# A minibinder against a DUF4442 domain-containing protein

A lone tryptophan stands out in this site on a DUF4442 domain-containing protein, sitting on a strand beside helices rich in methionine. A 92-residue minibinder meets this surface mainly through its own strands.

Target sequence: MSQVLEMFNAAGSAQFSKMVCQMAPYFGTIEPEVVGLRPGRAEAKVGFRRDITNHIGTIHAIALCNAAELVAGLMTQVSIPDGMRWIPSGMTVEYLAKAKTDVTAVADGSAVDWQSEGDKIVPVEITDSEGQTVFTARITMNLKA

Starting binder: RELSEDDLKELIRLSGLLDFDVKSIMRFEGNGVYLYFVKIIAYEDGEAKTVFVLIAAKDNNDGTYDAKVFIFRPDGGLSLSESSSEHIYRKN

All structures and outcomes here are computed predictions, and none has been verified by measurement. Each mutation is made in the binder, on the best design so far, and carries forward only where stated.

## Phe52 to Leu

Phe52, on the binder's third strand, rests against the target's Gln22 and Met23. Next to the starting design, the Leu variant is predicted to bind far worse. It yields no reliable placement on the target, so the contacts cannot explain the loss, though leucine may leave the ring's space underfilled.

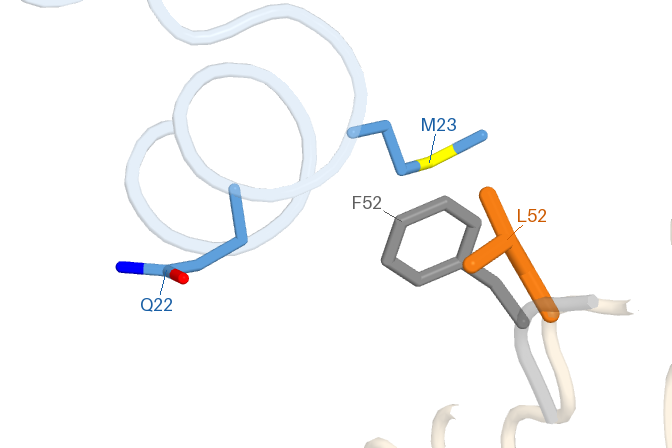
Phe52 to Leu, with the old side chain gray, the new one orange, and target residues Gln22 and Met23 blue. The close-ups each come from a single predicted structure, whose polar contacts are dashed; only those that persist from model to model count as bonds in the text.

## Phe37 to Tyr

On the second strand, Phe37 lies among the target's Met7, Met19, Gln22 and Met23. In short, the prediction for Tyr is much worse. The bound arrangement becomes uncertain. One plausible cause is the cost of burying a hydroxyl among methionines.

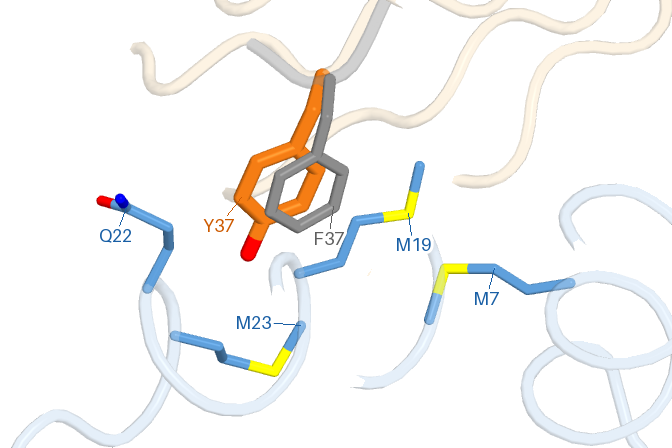
Phe37 to Tyr, with target Met7, Met19, Gln22 and Met23.

## Asp75 to Glu

Asp75, on the fourth strand, touches the target's Arg85 and shares a backbone hydrogen bond with it. After the change to Glu, predicted affinity is about the same. Glu only grazes Arg85. The binder's Leu78 gains target Phe27 but loses Pro88 and its backbone bond to Trp86, so gains and losses may cancel.

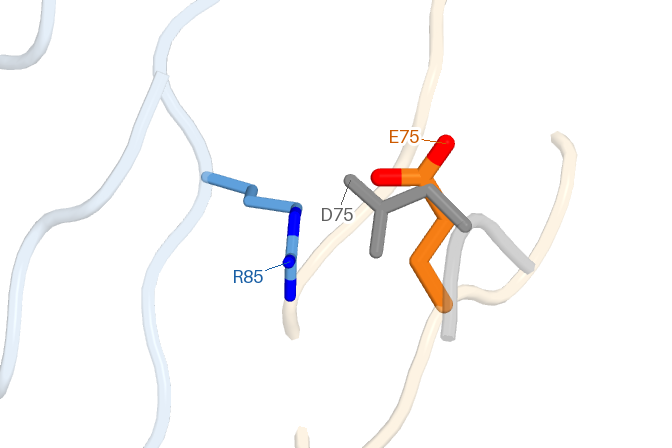
Asp75 to Glu, beside target Arg85.

## Phe37 to Met

Here a flexible chain replaces the ring that contacts target Met7, Met19, Gln22 and Met23. The mutant is expected to bind less avidly than the best design so far. Met37 loses Met7, and the binder's Ser24 and Phe52 let go of Gln22. Taken with the tyrosine result, this suggests a need for both ring shape and nonpolar character.

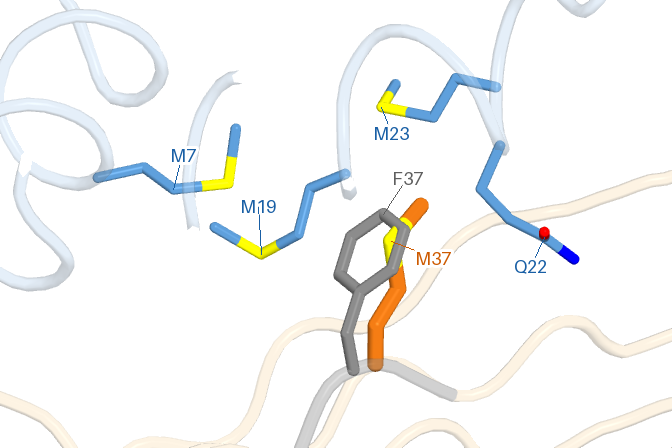
Phe37 to Met, with target Met7, Met19, Gln22 and Met23.

## Met26 to Lys

Met26, on the first strand, leans on the target's Lys18 and Gln22. Given Lys here, the binder is predicted to bind worse. The new residue keeps Gln22 but loses Lys18, perhaps because the positive charges repel, and the binder's Phe37 slips off target Met7.

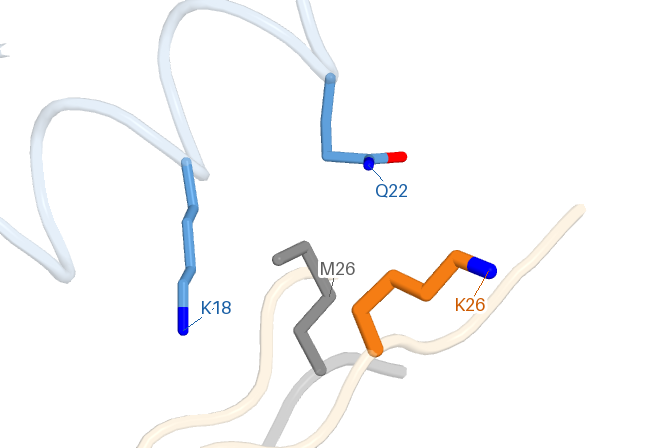
Met26 to Lys, near target Lys18 and Gln22.

## Leu78 to Phe

The loop residue Leu78 touches the target's Trp86 and Pro88 and pairs with the Trp86 backbone. Next to the best design so far, the Phe variant is predicted to bind about equally well. It keeps these interactions and adds target Ile87, apparently to little benefit.

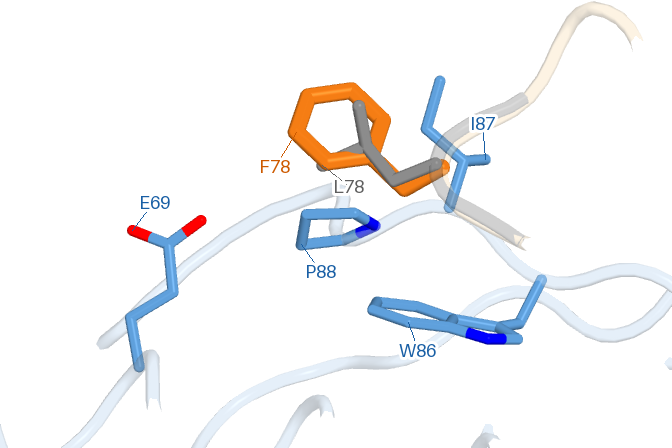
Leu78 to Phe, with target Glu69, Trp86, Ile87 and Pro88.

## Leu35 to Ile

Leu35, on the second strand, covers the target's Ala11. In a word, the forecast for Ile is worse. It merely brushes target Ala10, and the binder's Ser84 loses its hydrogen bond to Gln3. Branching nearer the backbone probably shortens the side chain's useful reach.

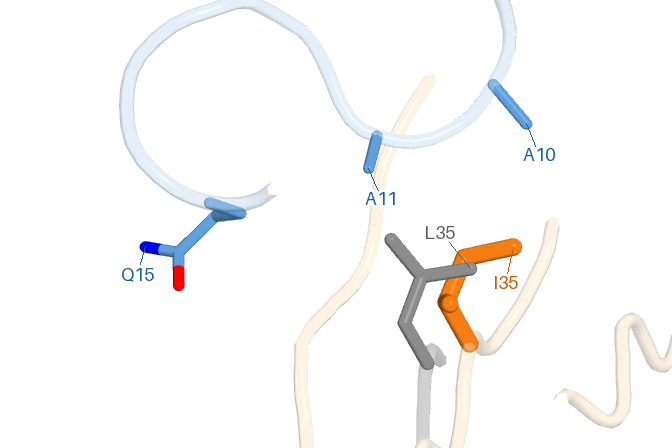
Leu35 to Ile, near target Ala10, Ala11 and Gln15.

## Glu82 to Tyr

Glu82, on the fifth strand, hydrogen bonds to the target's Ser2 and Gln77 and to the backbone of Gln3 and Val4. After the change to Tyr, computed affinity is lower. The ring touches Gln3 but makes none of those bonds, and the salt bridge from binder Lys68 to target Glu6 breaks. Its bulk may displace the binder.

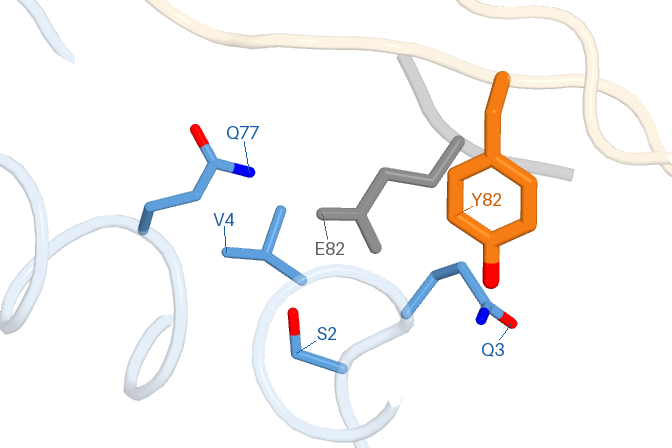
Glu82 to Tyr, with target Ser2, Gln3, Val4 and Gln77.

## Glu82 to Asp

This mutation shortens the acid that bonds to target Gln77 and the start of the first helix. The mutant is expected to bind much as the best design so far does. Asp82 touches only Gln3 and also loses the hydrogen bonds, so their loss alone is unlikely to explain the tyrosine result.

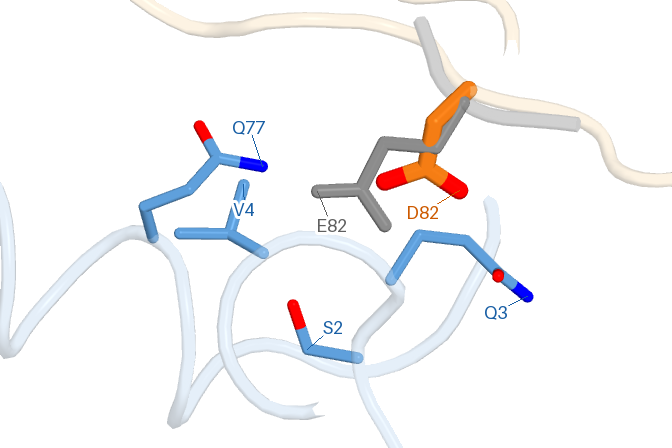
Glu82 to Asp, with target Ser2, Gln3, Val4 and Gln77.

## Leu54 to Phe

Leu54, on the third strand, contacts only the target's Met7. Given Phe here, the binder is predicted to bind far better. The ring keeps Met7 and extends to Ala10 and Met19, probably filling a nonpolar hollow where flexible methionines can settle around it. Phe54 carries forward.

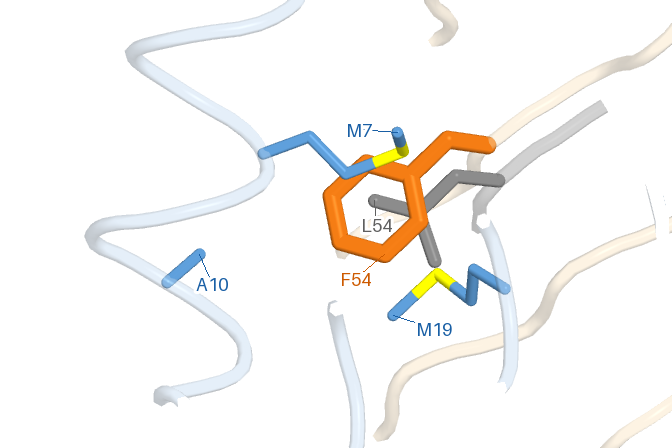
Leu54 to Phe, with target Met7, Ala10 and Met19.

## Gly30 to Arg

Gly30, on the first strand, makes no lasting contact with the target. Next to the best design so far, the Arg variant is predicted to bind better. It hydrogen bonds to the backbone of target Asn9 and Ala10 and lies along Ala11 and Gly12. Carbonyls exposed at a helix end suit arginine, which seems to outweigh lost contacts with target Gln22. Arg30 is kept.

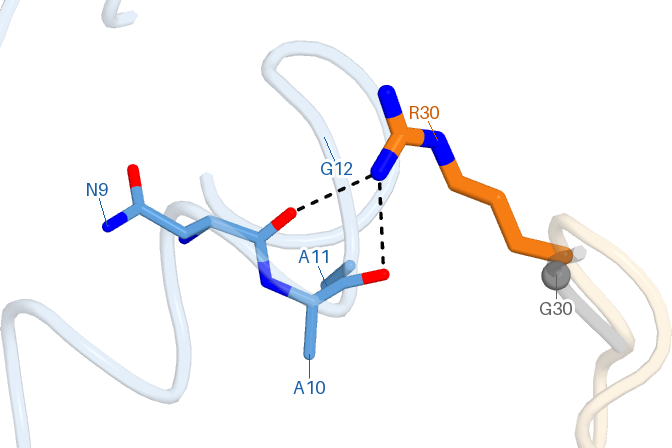
Gly30 to Arg, with target Asn9, Ala10, Ala11 and Gly12.

## Phe72 to Gln

Phe72, on the fourth strand, spans the target's Gln3, Val4 and Met7. Summed up in a word, the prediction for Gln is worse. Only Met7 stays in contact, and binder Glu82 loses its bond to target Gln77. A narrow polar chain presumably covers this helix less well than a ring.

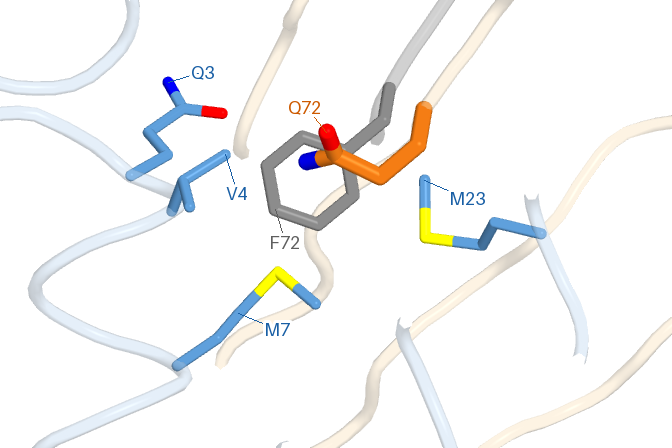
Phe72 to Gln, with target Gln3, Val4, Met7 and Met23.

## Asp75 to Leu

Asp75 still sits against target Arg85, with its backbone hydrogen bond. After the change to Leu, predicted affinity is higher. Leu75 touches Arg85 without that bond, while binder Leu78 trades Pro88 and the Trp86 backbone bond for target Phe27 and Leu70. Glu75 causes a similar shift without benefit, so the retained Arg85 packing or the added Leu70 contact may make the difference. Leu75 carries forward.

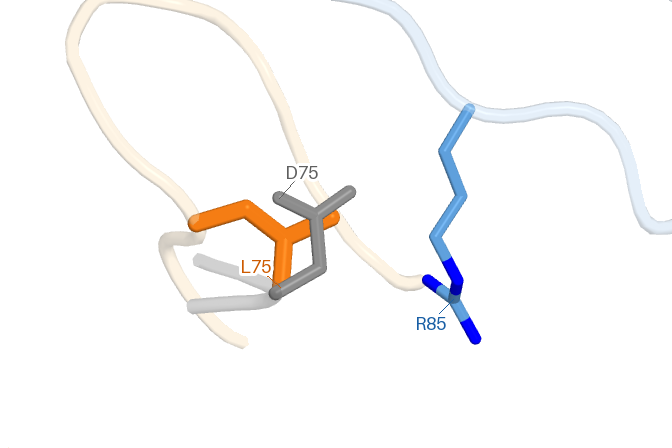
Asp75 to Leu beside target Arg85, with the old binder overlaid on the new pose.

## His87 to Tyr

His87, on the fifth strand, has no persistent partner on the target. The Tyr mutant is expected to bind about as well as the best design so far. It makes no stable contact either, consistent with a position outside the interface.

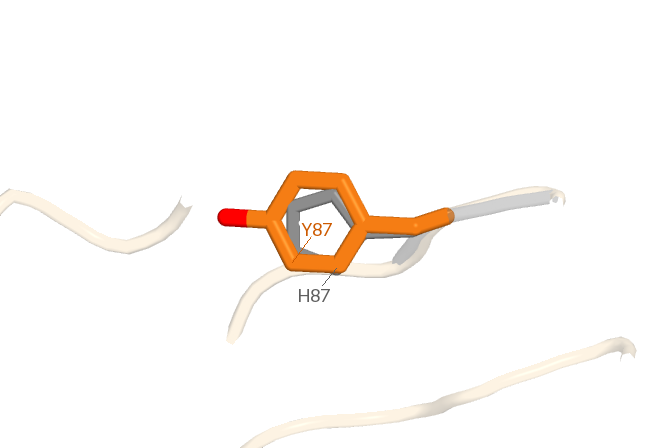
His87 to Tyr, with no target residue near enough to draw.

## Phe54 to Val

Phe54 bridges the target's Met7, Ala10 and Met19. Given Val instead, the binder is predicted to bind far worse. Val54 loses Ala10, while binder Phe37 parts from Met7 and binder Leu80 from Met23. Like leucine, valine appears too small for this space, even though it touches both Met7 and Met19.

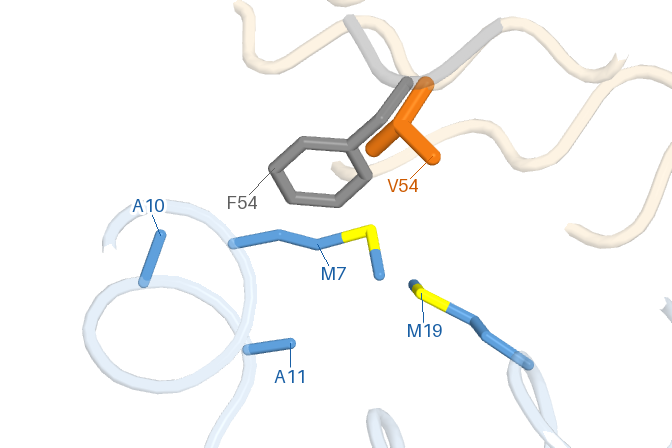
Phe54 to Val, with target Met7, Ala10, Ala11 and Met19.

## Glu82 to Val

Glu82 retains its hydrogen bonds to target Ser2, Gln3, Val4 and Gln77. Next to the best design so far, the Val variant is expected to bind about equally well. It touches only Gln3, again suggesting that size matters more here than hydrogen bonding. Glu82 stays.

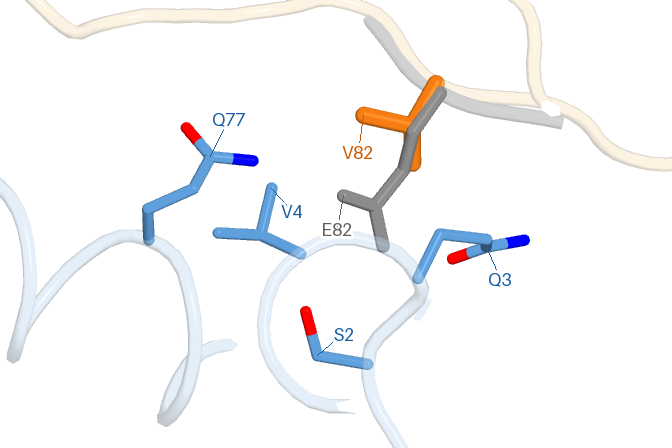
Glu82 to Val, with target Ser2, Gln3, Val4 and Gln77.

## What the predictions favor

The best design combines Leu54 to Phe, Gly30 to Arg and Asp75 to Leu, and is predicted to bind far better than the start.

Its sequence: RELSEDDLKELIRLSGLLDFDVKSIMRFERNGVYLYFVKIIAYEDGEAKTVFVFIAAKDNNDGTYDAKVFIFRPLGGLSLSESSSEHIYRKN

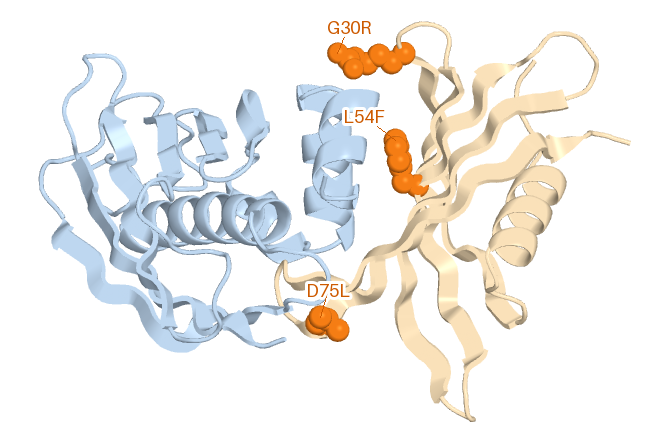
The final complex, with the target pale blue, the binder pale orange and the mutated side chains as orange spheres.

The predictions favor phenylalanines at binder positions 37, 52, 54 and 72, together covering the target's Met7, Met19 and Met23. Around that core, they favor arginine at 30 against the helix end and leucine at 75 against target Arg85, where an acid might seem the natural choice. Met26 and Leu35 are each predicted to outperform the one alternative tried, although Leu35 makes no steady contact in the final complex. Position 78 tolerates Phe, 82 tolerates Asp or Val, and 87 tolerates Tyr.

The changes to avoid, by these predictions, are smaller, more flexible or more polar side chains in the aromatic core, lysine facing target Lys18, branching near the backbone at 35, and a bulky ring at 82.